# Fitting a minibinder to a helical face of an archaeal protein

How does a small protein cover a surface where greasy and charged groups sit side by side? This site runs from an aspartate and a serine, across a helical stretch bearing leucine, histidine and tryptophan, to a patch of glutamates. A binder has to shield the nonpolar parts from water without leaving polar groups buried and unpartnered.

The target is the archaeal UPF0147 protein ENH28_04925, or possibly one domain of it: MTDEETKVEQICKVLSQLIEDTSVPRNIRRAAEEARTTLLNKGKDMGVRVSSAIYILEEISNDRNLPLHARTLIWNVSSELETIKI

The starting design is a 67-residue minibinder: SEQLRRELESLLAQTGIPEEEKRKLREQFEIFLSNALDPRRSRRQRRRAREFIEMLFAGLREEAAAQ

Predicted starting complex, target first:
């Protein structure tokens, strides 16, 4: 497994925490699920997978109903995604 | 760094955030503090980590004010 795919797996584990957190609104949890699905799609170029996931997460990051711990987790995931070499 | 940790705890104590969520926020803070100080990360990545910490403190102040 490449270093990039290892990072993607680690990021997806963090996203799973958000997806499973019932204190987070459903629309946010579904967006996290979409981001995870996009990241796990090995049939696409890594750059497309990463940029698409970042786009999804940025759209929800300003949601007024986003609890602080979810907002900070999304920032963490986005920061880690930017470390992936493409 | 010790001063930022003391400020974090002071702000957390002023919020009504559940303790399990406070635990998650503490973990995130330590990760980003470590990233902001890590010379192996790019300057852009270190700056983003500092911006995250600033955003976290701003969010905590808003939560505390809502009490």
């Amino acid at each position: 497994m490449t270093d990039e795919e290892t990072k993607v797996e680690q990021i997806c584990k963090v996203l799973s925490q958000l997806i499973e957190d019932t204190s987070v609104p459903r629309n946010i949890r579904r967006a996290a699920e979409e981001a995870r699905t996009t990241l796990l799609n090995k049939g696409k170029d890594m750059g497309v997978r990463v940029s698409s996931a970042i786009y999804i997460l940025e759209e929800i990051s300003n949601d007024r109903n986003l609890p602080l711990h979810a907002r900070t987790l999304i920032w963490n995931v986005s920061s880690e995604l930017e470390t992936i070499k493409i | 760094s010790e001063q930022l940790r003391r400020e974090l705890e002071s702000l957390l104590a002023q919020t009504g955030i559940p303790e399990e969520e406070k635990r998650k926020l503490r973990e995130q803070f330590e990760i980003f503090l470590s990233n902001a100080l890590d010379p192996r990360r790019s300057r852009r990545q270190r700056r983003r980590a500092r911006e995250f910490i600033e955003m976290l403190f701003a969010g905590l102040r808003e939560e505390a004010a809502a009490q």

Every structure and outcome here is a computer prediction, and none has been measured in the lab.

The binder meets the target mainly through its second and third helices. Each design changes binder residues in the template, meaning the best design so far.

## Helix 2 and the target's H69

Binder Q28 hydrogen-bonds to target T72 and to the backbone of target H69. Is complex formation favoured or disfavoured by Q28→M?

Result: Strongly disfavoured, in the prediction. The binder can no longer be placed reliably. Methionine cannot replace glutamine's hydrogen bonds, which may matter in this particular template.

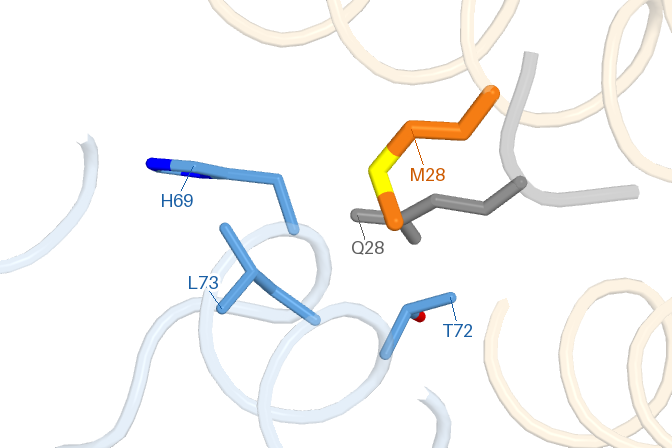
Q28→M beside target H69, T72 and L73, with the old side chain gray, the new one orange and target residues blue. The close-ups each come from a single predicted structure, whose polar contacts are dashed; the text counts only contacts that most of the models share.

Binder E20 has no lasting contact with the target. Would E20→R tighten or loosen the grip?

Result: Neither, by the model's estimate. The arginine only grazes target S23, probably too lightly to matter, and the template stays.

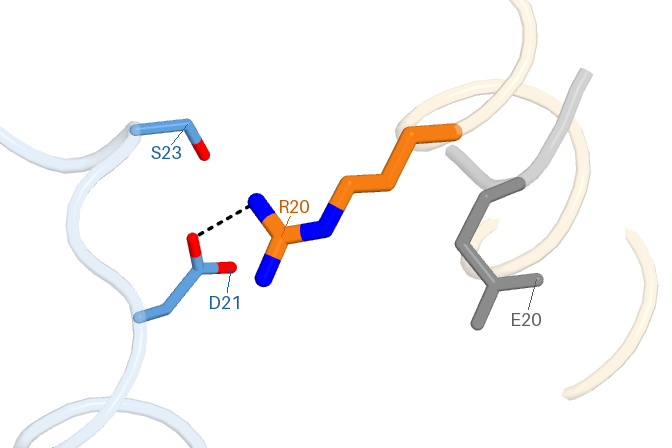
E20→R near target D21 and S23.

Binder E21 hydrogen-bonds to target H69, K24 and R48 form salt bridges with target D21 and E82 respectively, and L56 rests on target L68. Would E21→Y, K24→R, R48→A and L56→R together mature affinity?

Result: No, predicted affinity erodes sharply. No dependable complex emerges. Removing a salt bridge and putting a charge against leucine are both plausible costs, but their effects cannot be separated.

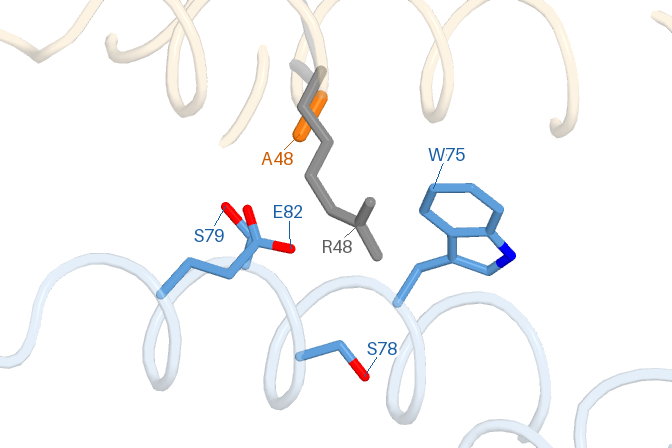
R48→A, laid onto the template's pose, with target W75, S79 and E82.

Binder L25 lies against target L68 and H69. Does L25→I make a better or a worse binder?

Result: A far better predicted binder, and the new template. Isoleucine keeps the same partners, but its neighbours shift. Binder F32 gains packing on target T72 and W75, while Q28 loses its original hydrogen bonds and F52 leaves T72. Isoleucine branches closer to the backbone than leucine, which may seat the helix differently.

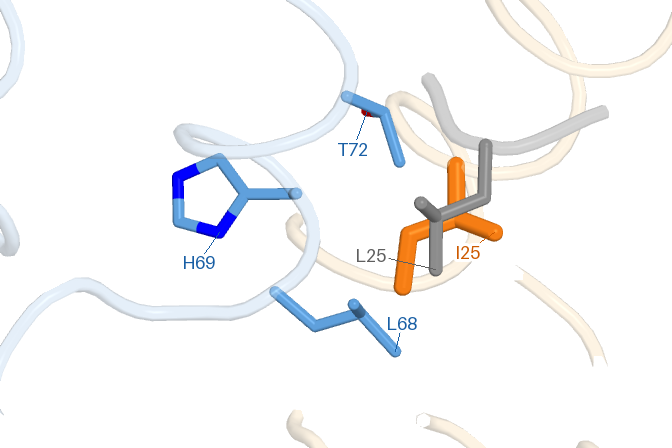
L25→I against target L68, H69 and T72.

## Around the target's W75 and N76

Binder I31 just brushes target N76. Is complex formation favoured or disfavoured by I31→Q?

Result: Heavily disfavoured, as computed. The glutamine finds no steady partner, binder F32 loses target W75, and binder Q28 returns to its earlier hydrogen bonds. This suggests that I31 supports the new arrangement indirectly.

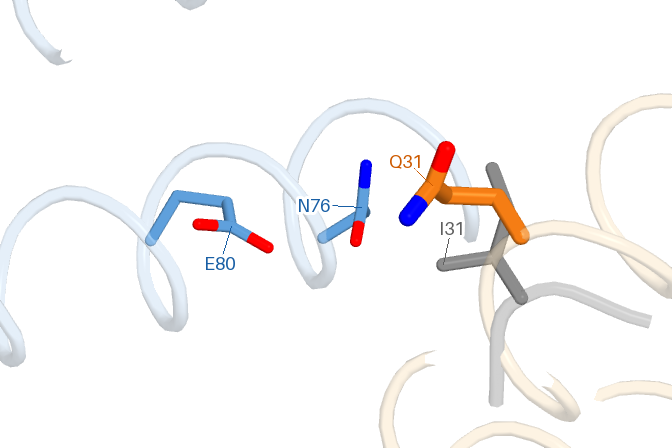
I31→Q near target N76 and E80.

On helix 3, binder F52 leans on target W75. Would F52→N tighten or loosen the grip?

Result: Tighten it, the model predicts, so N52 joins the template. The asparagine hydrogen-bonds to target S79, and binder Q45 now reaches target T83. A small polar group seems to suit this border between tryptophan and serine.

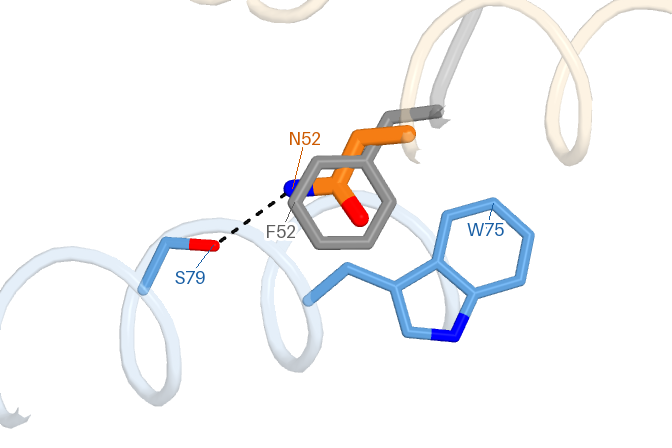
F52→N beside target W75 and S79.

Binder N52 now bonds to target S79, E21 touches target H69, and L60 meets target L68, which E63 only skims. Would E21→D, N52→M, L60→I and E63→I count as affinity-maturing?

Result: No, modelled affinity erodes. Binder D21 keeps target H69, both isoleucines contact target L68, and M52 lies on target W75 and S79. The lost hydrogen bond may contribute, though no single change can be blamed.

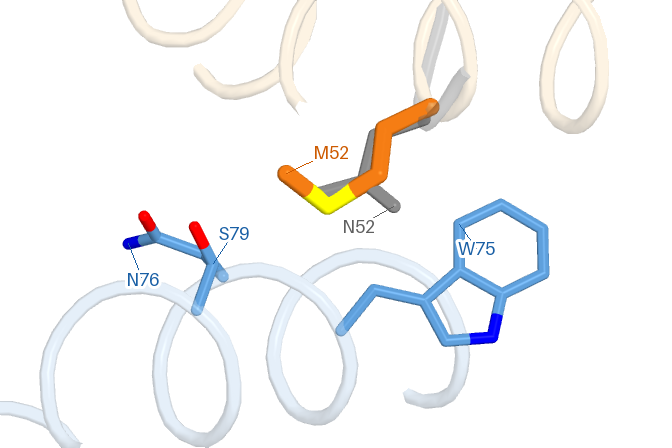
N52→M with target W75, N76 and S79.

## The polar ends of the site

Binder I17 grazes target L68, and E20 has no steady partner. Binder E21 and K24 both touch target H69, with K24 also bridging to target D21. Do I17→L, E20→R, E21→H and K24→I give a better or a worse binder?

Result: A better binder, as predicted, and all four changes enter the template. Binder R20 takes over the salt bridge to target D21, R20 and H21 hydrogen-bond to target S23, and I24 covers target H69 and L73. L17 makes no lasting contact. The group may work by matching polar residues to the target's loop and a nonpolar one to its helix.

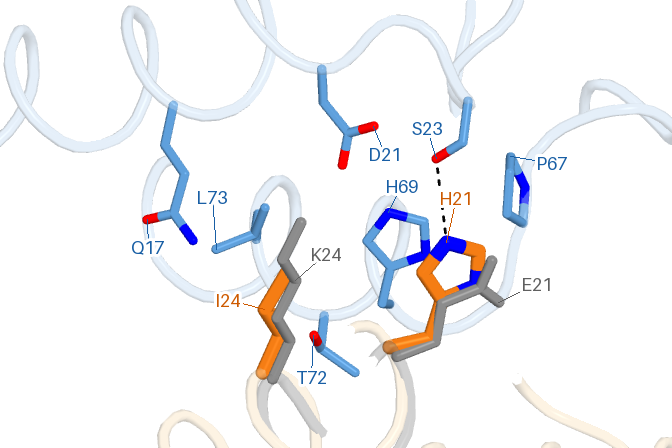
K24→I and E21→H among target D21, S23, H69 and L73.

Binder N35 hydrogen-bonds to target E80. Is complex formation favoured or disfavoured by N35→S?

Result: Neither; predicted formation is about the same, and N35 stays. The shorter serine loses the contact, suggesting that this bond is worth little.

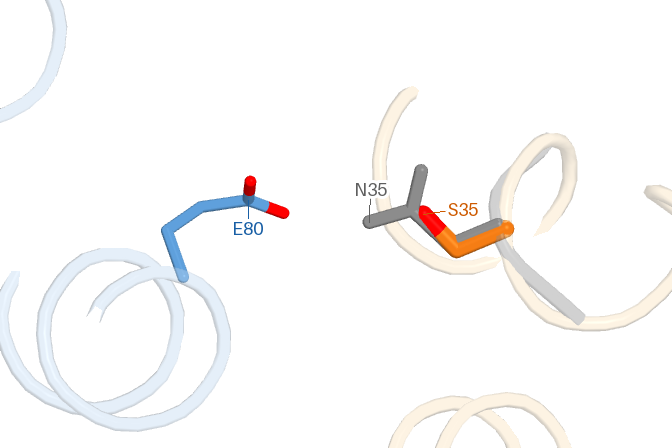
N35→S near target E80.

Binder I25 sits on target L68 and H69, and Q45 on target T83. Binder R41 and R48 pair with target E80 and E82. Would I25→Y, R41→N, Q45→Y and R48→W tighten or loosen the grip?

Result: Loosen it greatly, in the model, leaving the binder's position uncertain. Bulky rings may crowd the interface, while losing the arginines removes charges that complement the glutamates.

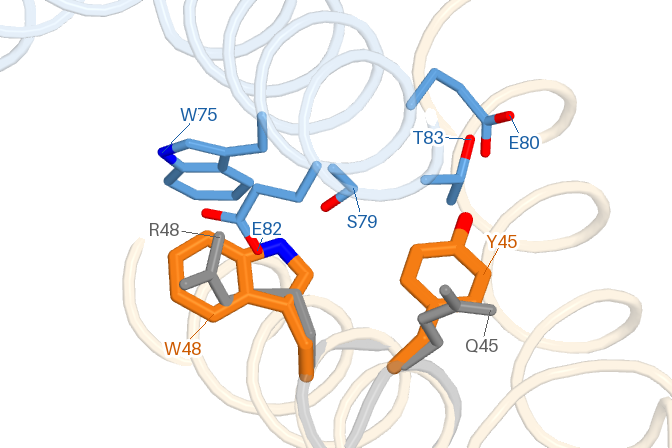
R48→W and Q45→Y, laid onto the template's pose, with target W75, E80, E82 and T83.

## The middle of the interface, at the target's T72

In the current template, binder Q28 packs against target T72 and L73 and hydrogen-bonds to target N76. Would Q28→M mature affinity here?

Result: No, computed affinity stays flat, and Q28 is kept. Methionine packs against the same residues. This change was very costly in the starting design, so its effect depends on context. Perhaps packing now matters more here than hydrogen bonding.

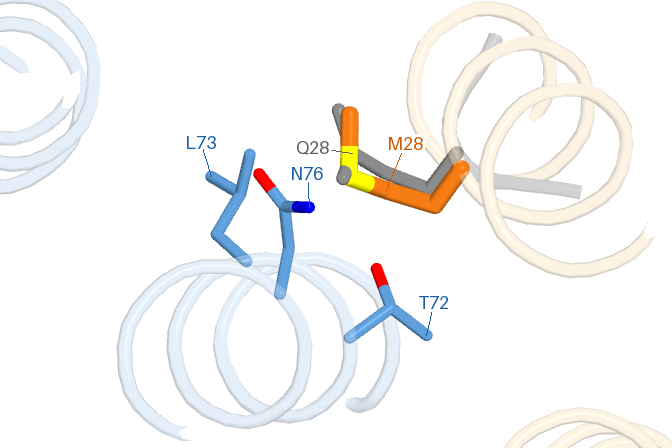
Q28→M against target T72, L73 and N76.

Binder H21 bonds to target S23, N52 bonds to target S79, I25 contacts target L68 and H69, and G59 scarcely reaches L68. Do H21→E, I25→L, N52→L and G59→A make a better or a worse binder?

Result: Neither; the prediction stays comparable and the template holds. Those hydrogen bonds disappear, as does binder R48's salt bridge. Meanwhile L25 adds target T72, L52 meets target W75, and A59 meets target L68. New packing may offset the losses.

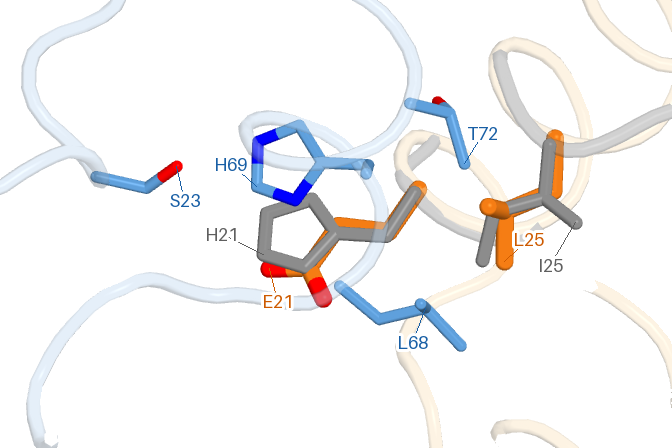
I25→L and H21→E with target S23, L68, H69 and T72.

Binder L56 now rests on target T72. Is complex formation favoured or disfavoured by L56→Y?

Result: Strongly disfavoured, by prediction. Tyrosine touches target T72 and W75, but binder F32 loses T72, Q45 loses target T83, and N52 loses its bond to target S79. The larger ring probably displaces its neighbours.

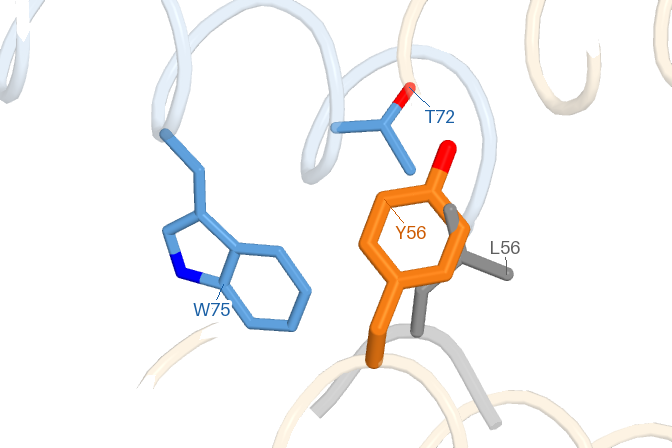
L56→Y beside target T72 and W75.

## The start of helix 2 and the target's loop

Binder R20 pairs with target D21 and hydrogen-bonds to target S23. Would R20→Y tighten or loosen the grip?

Result: Neither is expected, so R20 remains. Tyrosine hydrogen-bonds to target D21 and lies against it, and the positive charge appears dispensable.

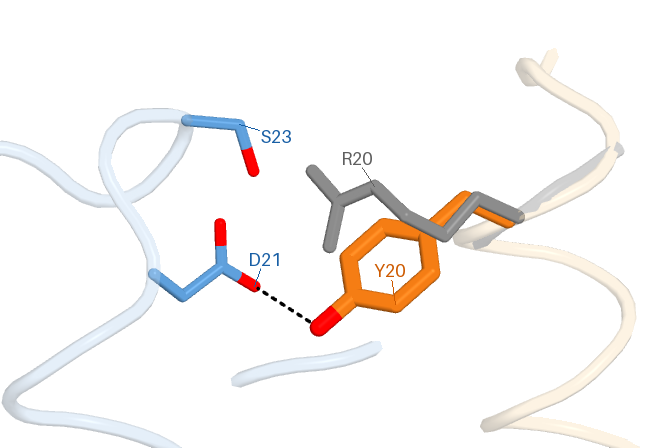
R20→Y near target D21 and S23.

Binder I24 covers target H69 and L73, I25 covers target L68 and H69, R41 pairs with target E80, and M55 touches target W75. Would I24→W, I25→T, R41→N and M55→F mature affinity?

Result: No, predicted affinity drops steeply, with no trustworthy bound arrangement. Added bulk, a polar group at position 25 and the lost charge could each contribute.

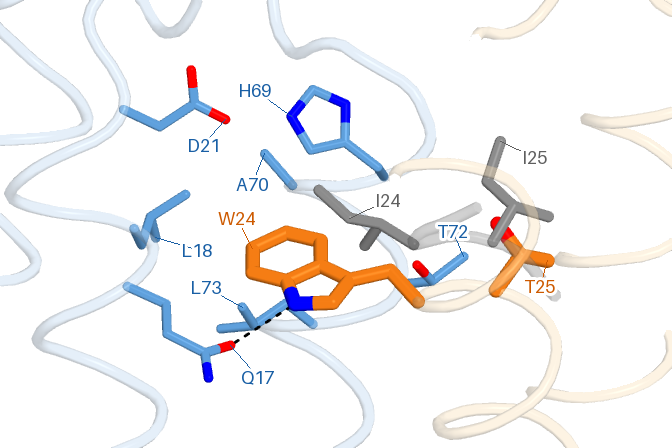
I24→W and I25→T among target D21, H69, T72 and L73.

Binder R20 still engages target D21 and S23. Does reversing its charge with R20→E give a better or a worse binder?

Result: Neither; modelled binding is comparable and the template is unchanged. Glutamate makes no steady contact, which suggests that R20 alone does not explain the gain from the group it arrived with.

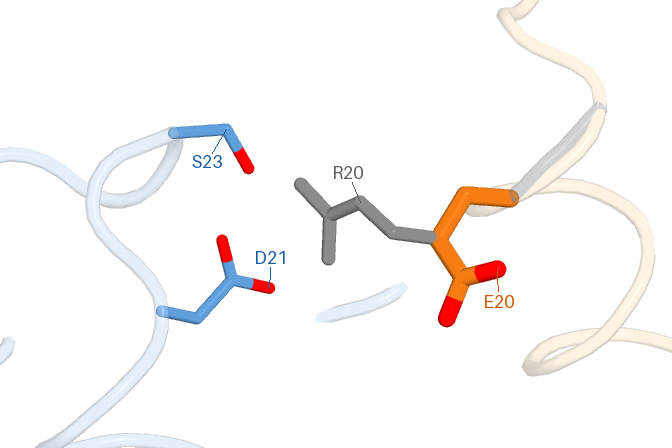
R20→E near target D21 and S23.

## The whole interface

The best design carries I17→L, E20→R, E21→H, K24→I, L25→I and F52→N. It is predicted to bind far better than the start, with a confidently modelled interface.

Its sequence is: SEQLRRELESLLAQTGLPERHKRIIREQFEIFLSNALDPRRSRRQRRRARENIEMLFAGLREEAAAQ

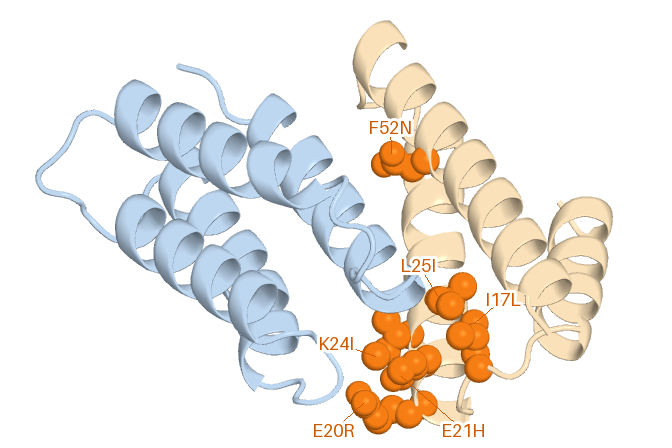
The final complex, with the target pale blue, the binder pale orange and side chains that differ from the start as orange spheres.

The predictions favour a closely fitted, largely nonpolar centre. Binder I24, I25, F32, M55, L56 and L60 cover target L68, H69, T72, L73 and W75. Isoleucine at 25 gives the clearest single gain, although leucine is tolerated alongside other changes. I31 is worth keeping despite its slight contact, and position 28 accepts methionine only in the later setting.

Around that centre, they favour polar partners: asparagine over phenylalanine at 52 for target S79, and possibly histidine at 21 for target S23. Binder R41, R44 and R48 complement target E80 and E82, though no design isolates their value. Position 20 takes varied side chains, and 35 tolerates serine.

The predictions argue against tyrosine at 56, glutamine at 31, and combinations that put bulk or charge into the centre while stripping arginines from the end that faces the glutamates.